# A minibinder against an L,D-transpeptidase domain

The target, an L,D-TPase catalytic domain-containing protein from Rhodobacterales: MRLTTRGLFAHGRNLPCTIGRGGITADKREGDGATPAGHHRIAGMFHRADRLRAPAPWSRPIGPRDLWSDDPRATDYNSAVRAPYGFSAERLWRADPVYDVVIVLDWNLAAPVAGRGSAIFLHAWRRRGAATEGCIALSRGDLLWLATRVQPGDVLRVDQLAGRSPKMAEPTRT

The starting 66-residue minibinder: NDEFVKVIREAQEIYQKIRELKASPDSDKKEIKRLRDELRALIDKLSKKDGNKKLARFLKSMYLNQ

The two are predicted to dock like this:
Amino acid sequence: MRLTTRGLFAHGRNLPCTIGRGGITADKREGDGATPAGHHRIAGMFHRADRLRAPAPWSRPIGPRDLWSDDPRATDYNSAVRAPYGFSAERLWRADPVYDVVIVLDWNLAAPVAGRGSAIFLHAWRRRGAATEGCIALSRGDLLWLATRVQPGDVLRVDQLAGRSPKMAEPTRT
Amino acid sequence: NDEFVKVIREAQEIYQKIRELKASPDSDKKEIKRLRDELRALIDKLSKKDGNKKLARFLKSMYLNQ
């Protein structure tokens, strides 16, 4: 599948999406708000098992204590961790539906380098056109459709030219 | 690179079998335990190699520490 100027092209469909507020970069850094260019592989999936059935049998349920470590000083930087946790982390258990399904891309995952940013997710947007801090956001319906069709190791290609679309690069606030 | 994808697919296949057994009305608790032990052994073996400790930690967090 491939990120284009019109959205995420996957399985013969063009899925409208938003990306990082910083557009696409070949040189992603922590806090730049950009979506990294390159070939990204699907490495995992999470779902809110209290809200929906697993989109795929290999999807992992999210519990109330599940966090994602985003602190580059932590030895478990850029991985799933559990509360209580002594470093900076993002809650995966959210009140909103943004993380009802999360597809994990392999950015900075296997051999994390501090300062290159935490993982890039595919997730639902808070609202249409809302930018991210680097993740790729879709409508909830399109994300669910995609989540039933992807496999571990599937490639998502992000080219630098695709990320400068006004629709994808100039979102409303998230 | 190919080793990263291979190890993730292996871990997810074992996890998928565990979830399939847990979804069955007649879930086989002994087979579930055997599969969890197999998954732990895969991750432990991976963690002993330099450069793979963080991947092993990711897989453990995803599939064992629940």

The site combined a strand surface, including target Ala43, Phe46 and Trp68, with the surrounding loops. The binder's first helix ran past target Arg41, Pro152 and Trp58, while its third helix reached target Leu109, Pro112 and Ala80. Both helices met target Arg60.

All structures and outcomes here were computer predictions of binding, and none was measured. Each candidate was compared with the parent sequence, the best design up to that point. Mutations always refer to the binder.

## The two binding helices

I8W with Y15D ranked far lower than the starting sequence, and the model could not place the candidate reliably. Binder Ile8 had rested on target Ala43, and Tyr15 on target Trp58 and Arg60. Tryptophan may have been too bulky for the first spot, and aspartate too small and polar for the second.

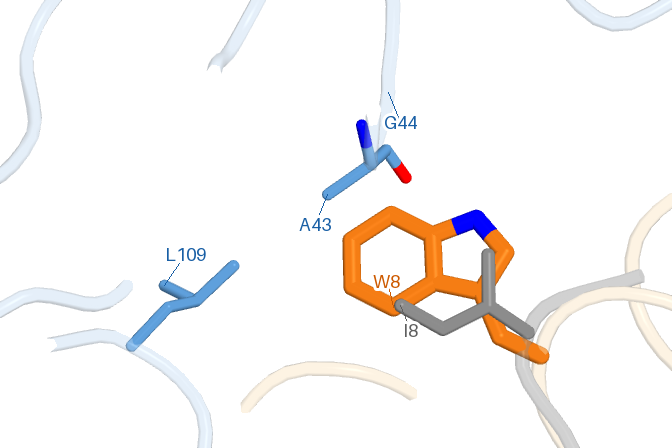
I8W laid onto the parent's pose near target Ala43, Gly44 and Leu109, with the old side chain gray, the new one orange and target residues blue. Dashes in these pictures mark polar contacts in a single prediction; the discussion ignores those that don't recur across predictions.

F4Y and M62L together lowered predicted affinity. Binder Phe4 had packed against target Asp106 and Ala110, whereas Tyr4 only grazed the surface. Binder Leu62 kept methionine's contacts with target Phe46 and Arg60, so the visible loss was at position 4, though neither mutation was isolated.

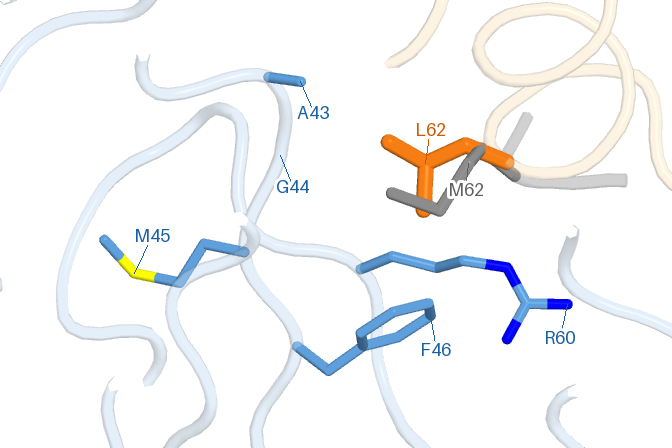
M62L beside target Phe46 and Arg60.

With K54R and S61R, predicted affinity fell sharply, and no dependable pose emerged. Binder Lys54 had lain against target Pro112, while Ser61 had sat on target Ala80 and hydrogen-bonded to its backbone. A long cation in place of that small serine, near target Arg60, was a plausible cause.

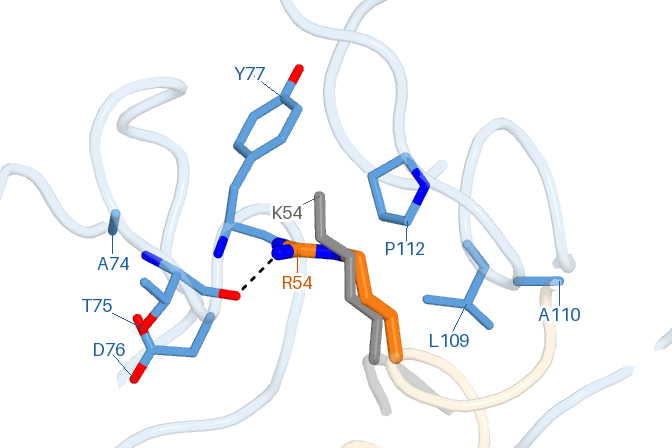
K54R near target Tyr77 and Pro112.

The pair Y15I and M62I was predicted to bind much worse. Its binding mode was uncertain. The binder had given up a ring against target Trp58 and a flexible chain against target Phe46, and stiff, β-branched isoleucine may have filled neither space well.

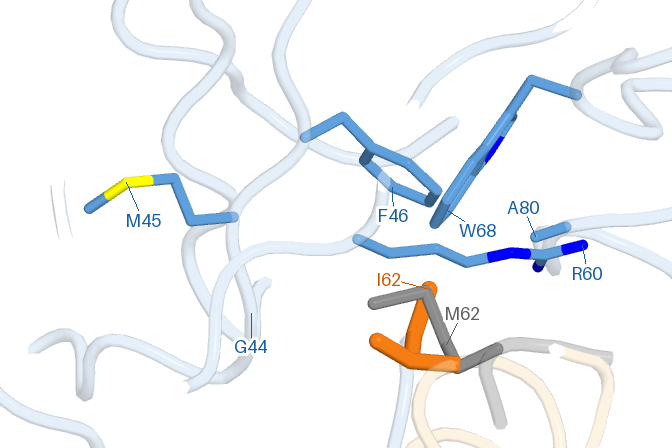
M62I near target Phe46, Arg60 and Trp68.

Combining I8L, Y15F, Q16A and K54R raised predicted affinity greatly, and this candidate became the parent sequence. Binder Leu8 kept target Ala43 and also reached Pro152. Binder Phe15 held target Trp58 and Arg60 without a hydroxyl, and Ala16 still touched target Pro57. Binder Arg54 added a hydrogen bond to the backbone of target Tyr77, and Leu55 picked up target Ala110. Better nonpolar fit and the new bond could both have helped. Arginine at 54 was evidently tolerable, which cast more suspicion on S61R earlier.

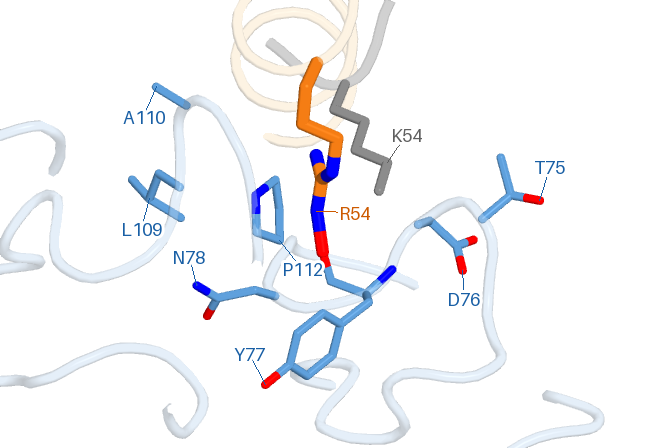
K54R among target Tyr77, Ala110 and Pro112.

## The third helix and the tail

F58M plus S61F scored far below the new parent. Binder Phe58 had touched target Ala43, Trp68 and Leu109, and methionine lost Trp68. Binder Phe61 reached target Phe46 and Arg60 but gave up serine's bond to target Ala80. Contacts also shifted along the first helix, suggesting that the added bulk had changed how the binder sat.

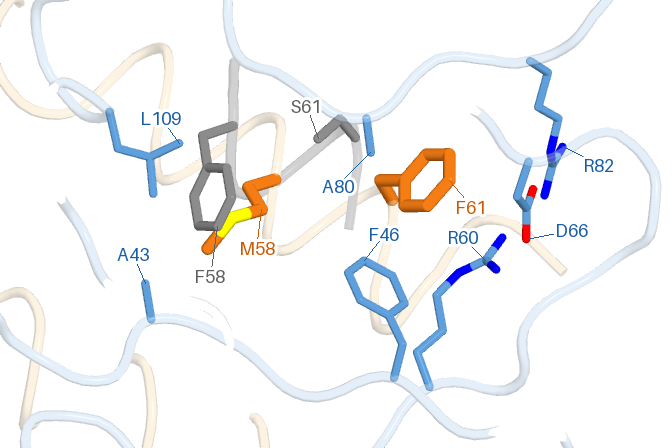
S61F and F58M with target Phe46, Arg60, Ala80 and Leu109.

Predicted affinity dropped steeply with R54E and M62L. Binder Glu54 stayed on target Pro112 but lost the bond to the target Tyr77 backbone, plausibly because a carboxylate cannot donate to a carbonyl. Binder Leu62 kept target Phe46 but traded Gly44 for packing on Arg60.

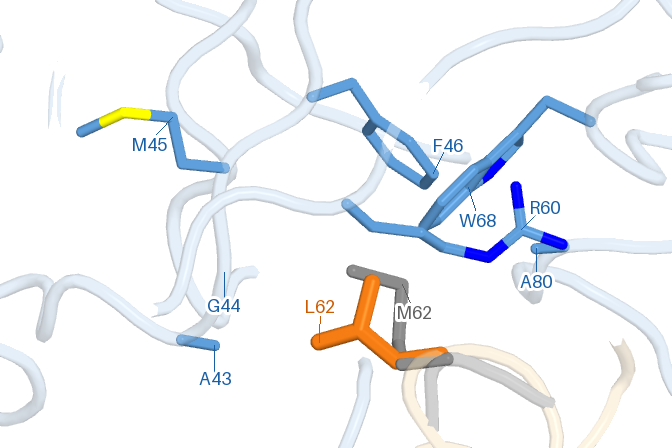
M62L near target Gly44, Phe46 and Arg60.

R54K with Q66R left predicted affinity about unchanged, and the parent was retained. Binder Lys54 also lacked the bond to target Tyr77. At the tail, binder Arg66 formed a salt bridge with target Asp66 and a hydrogen bond to the target Pro61 backbone, but came close to the like charge of target Arg60. These effects may have cancelled, or each may have mattered little.

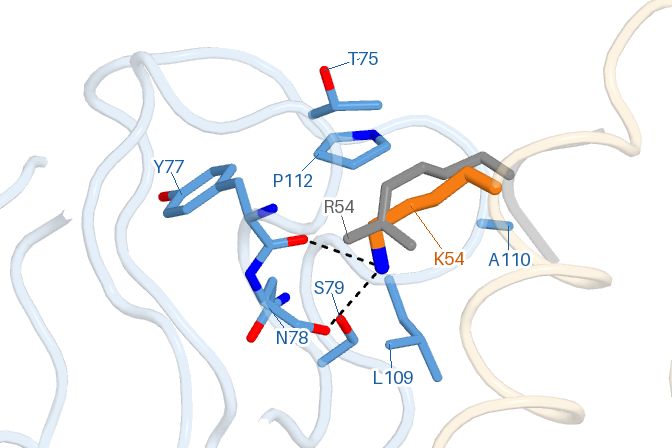
R54K beside target Tyr77 and Pro112.

## Around target Ala43 and Pro152

The candidate carrying L8F, F15L, R19L and S61T ranked far lower, with no trustworthy pose. It put a ring where binder Leu8 had fitted between target Ala43 and Pro152, and removed the ring facing target Trp58. It also removed binder Arg19's bond to the target Ser59 backbone and added a branch beside target Ala80. The causes could not be separated.

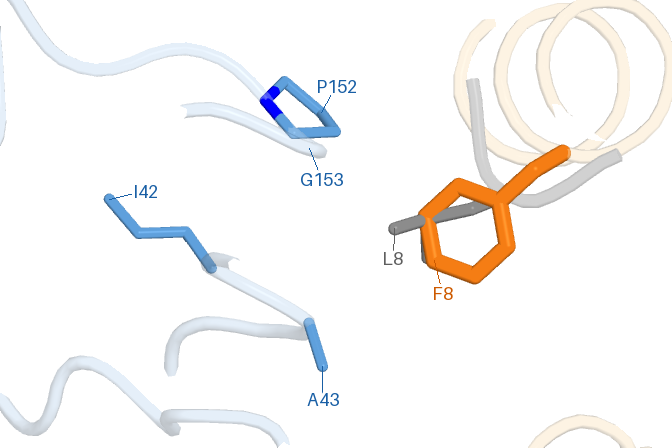
L8F laid onto the parent's pose near target Ala43 and Pro152.

D2E, L8Y, R9P and Q12I gave a much lower predicted affinity. Binder Tyr8 gained hydrogen bonds to the backbone of target Ala43 and Gly44, Ile12 kept the packing on target Trp58 and Pro152, and position 2 stayed off the interface. Binder Pro9, however, lost arginine's bond to the target Pro152 backbone and probably strained the helix.

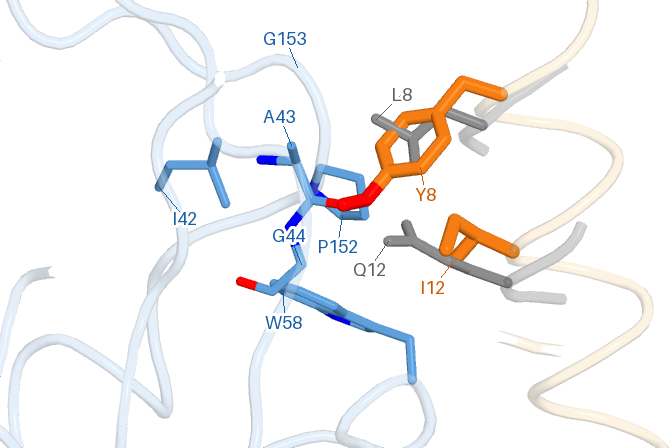
L8Y and Q12I with target Ala43, Gly44, Trp58 and Pro152.

A candidate with L8E, R9H, R54K and F58R was predicted to bind far worse and could not be positioned with confidence. Binder positions 8 and 58 had both made nonpolar contact with target Ala43. Burying charges there would be costly, a likelier cause than the lysine already tolerated at 54.

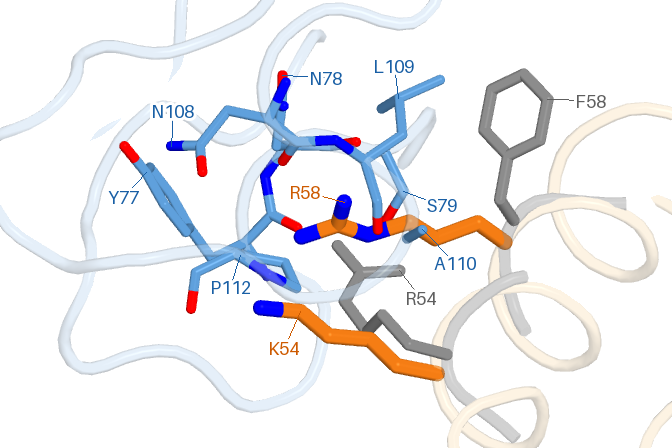
F58R and R54K laid onto the parent's pose near target Tyr77, Leu109 and Pro112.

Predicted affinity rose with R19M and F58Y, and both were carried forward. Binder Tyr58 kept the packing on target Ala43, Trp68 and Leu109 and added a hydrogen bond to the Ala43 backbone. Binder Met19 stayed on target Pro61 but lost the bond to Ser59. A hydroxyl finding a backbone partner without disturbing the ring seemed the likelier benefit, although it was not tested alone.

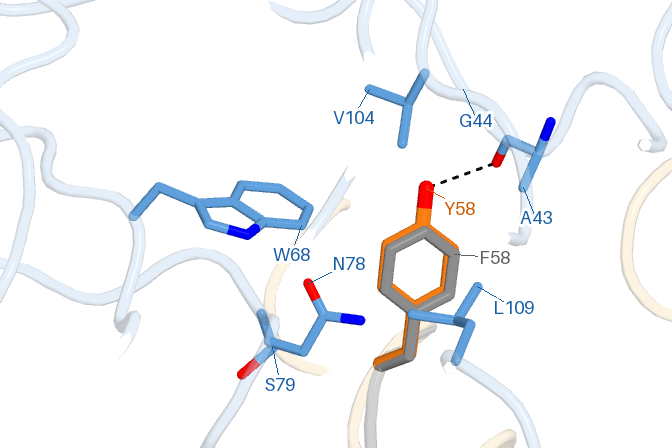
F58Y among target Ala43, Trp68 and Leu109.

## Target Trp58, Arg60 and Trp68

Q12N, Y58W, S61D and M62G together scored below this parent. Binder Asn12 bonded to target Gln151 but left Trp58. The binder's own Trp58 kept the bond to target Ala43 while trading Leu109 for Phe46 and Val104. Binder Asp61 and Gly62 only brushed target Arg60, so the bond to target Ala80 and methionine's packing were gone, probably outweighing the gains.

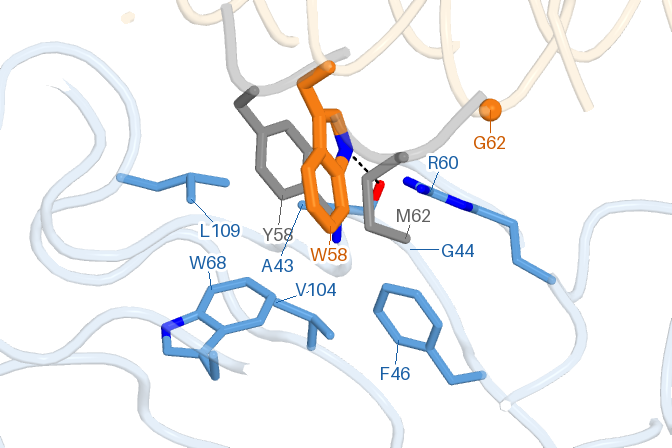
Y58W and M62G with target Ala43, Phe46, Arg60 and Trp68.

R9Y with F15W brought a large fall in predicted affinity. Binder Trp15 kept its neighbours, reached target Pro61 and bonded to the target Ser59 backbone. Binder Tyr9 still lay on target Pro152 but no longer bonded to its backbone. That lost bond may have been responsible, or the larger ring at 15 may have fitted poorly despite touching more.

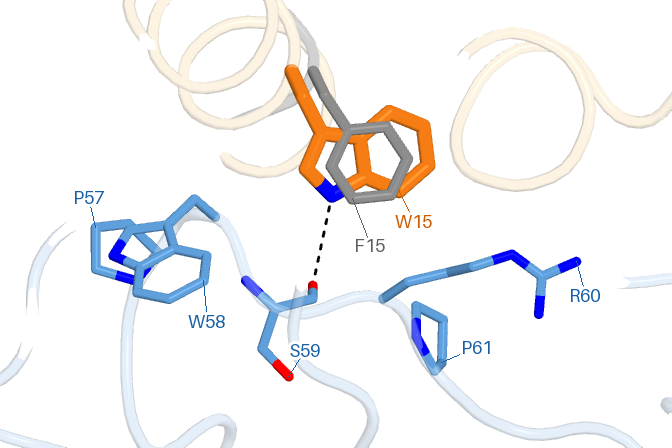
F15W along target Trp58, Ser59, Arg60 and Pro61.

The set A16G, R54M, Y58E and M62L ranked much lower and yielded no reliable complex. Binder Glu58 replaced the ring between target Trp68 and Leu109 with a charge, and Gly16 removed the methyl facing target Pro57 and may have loosened the helix. Either could have been enough.

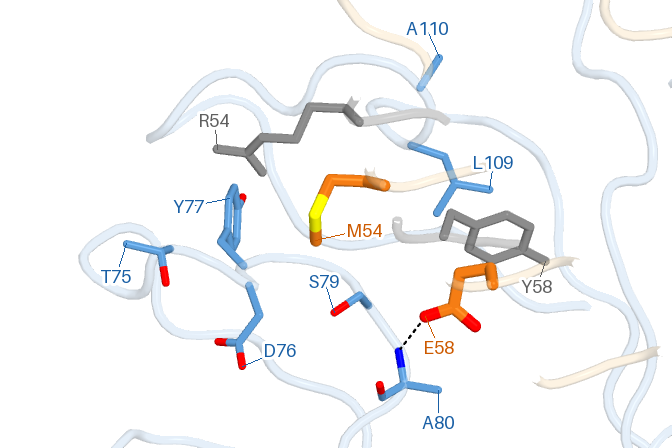
Y58E and R54M near target Tyr77, Ser79 and Leu109.

With R9E, R57K, Y58V and M62L, the binder was predicted to bind much worse. Binder Glu9 and Lys57 lost the arginines' bonds to the backbones of target Pro152 and Thr75. Binder Val58 reached only target Leu109. Binder Leu62 shifted from target Arg60 onto Ala43 and Trp68, apparently a poor substitute for the missing ring.

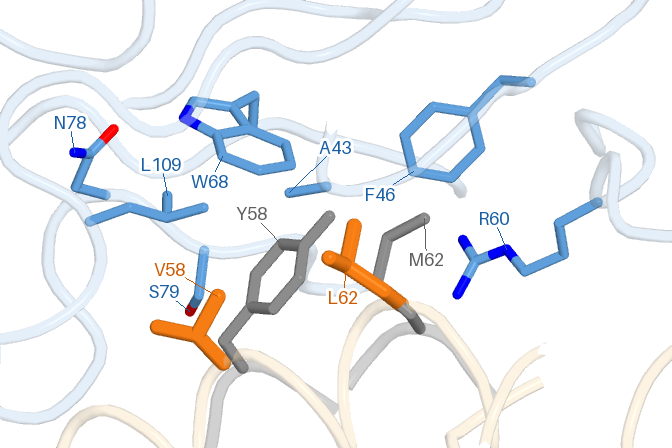
M62L and Y58V with target Ala43, Phe46, Trp68 and Leu109.

## The surrounding loops

M19F and Y58W scored far below the parent. Binder Phe19 left target Pro61 and made only glancing contact elsewhere. Tryptophan at binder position 58 added target Ser79 but lacked the bond to Ala43, and binder Arg57 came off target Asp76. The larger rings seemed to fit less precisely.

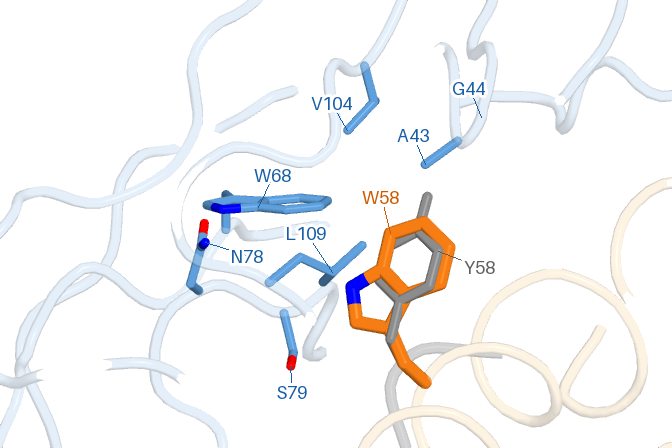
Y58W among target Ala43, Trp68, Ser79 and Leu109.

Predicted affinity was much lower with R57K and M62W. Binder Lys57 lost the bond to target Thr75 and scarcely reached Asp76. Binder Trp62 spread onto target Trp68 and Ala80, while Ser61 stopped packing on Ala80, suggesting that the indole crowded its neighbour.

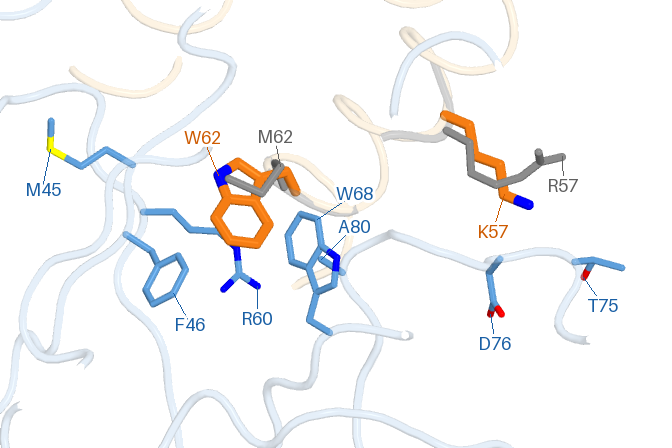
M62W and R57K with target Phe46, Trp68, Thr75, Asp76 and Ala80.

F4Y paired with R54H was predicted to bind better and replaced the parent sequence. In that parent, binder Phe4 had no consistent contact and Arg54 only packed on target Pro112. Binder His54 kept that packing, while Tyr4 lay against target Arg41 and hydrogen-bonded to Asp106. Binder Gln12 and Ser61 also gained bonds to target Ala43 and Arg60, respectively. F4Y had earlier accompanied a loss, so its value may have depended on the surrounding sequence, or M62L may have caused that loss.

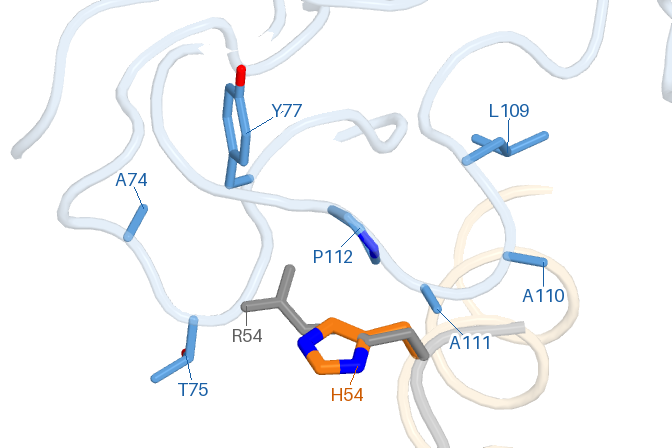
R54H beside target Tyr77 and Pro112.

## What the predictions favored

That candidate was the best overall, ranking far above the start with a confidently modelled interface: NDEYVKVLREAQEIFAKIMELKASPDSDKKEIKRLRDELRALIDKLSKKDGNKHLARYLKSMYLNQ

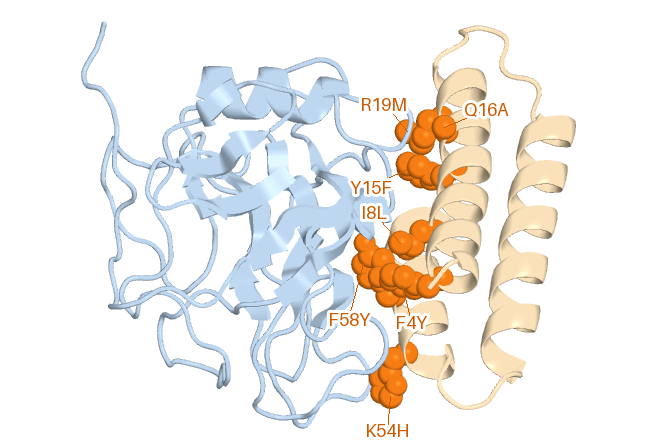
The final complex, with the target pale blue, the binder pale orange and side chains that differ from the start as orange spheres.

Mutations always came in groups, so preferences at single positions remained inferences. The predictions favored a closely fitted nonpolar center on the binder: leucine at 8 against target Ala43, phenylalanine at 15 against target Trp58 and Arg60, tyrosine at 58 between target Trp68 and Leu109, and methionine at 62 on target Phe46. Every candidate that replaced binder Met62 or Ser61 ranked lower.

Around that center, they favored hydrogen bonds to the target's backbone: from binder Arg9 to Pro152, Gln12 and Tyr58 to Ala43, Arg57 to Thr75, and Ser61 to Ala80. At the edges, binder Tyr4 suited target Arg41 and Asp106, while Ala16 and Met19 covered target Pro57 and Pro61. Binder position 54 accepted lysine, arginine or histidine against target Pro112.

The predictions argued against charges at binder positions 8, 15 and 58, rings at 8, anything larger than serine at 61, and proline or glycine in the binding helices. Tryptophan often touched more of the target, yet no candidate that introduced it improved predicted affinity.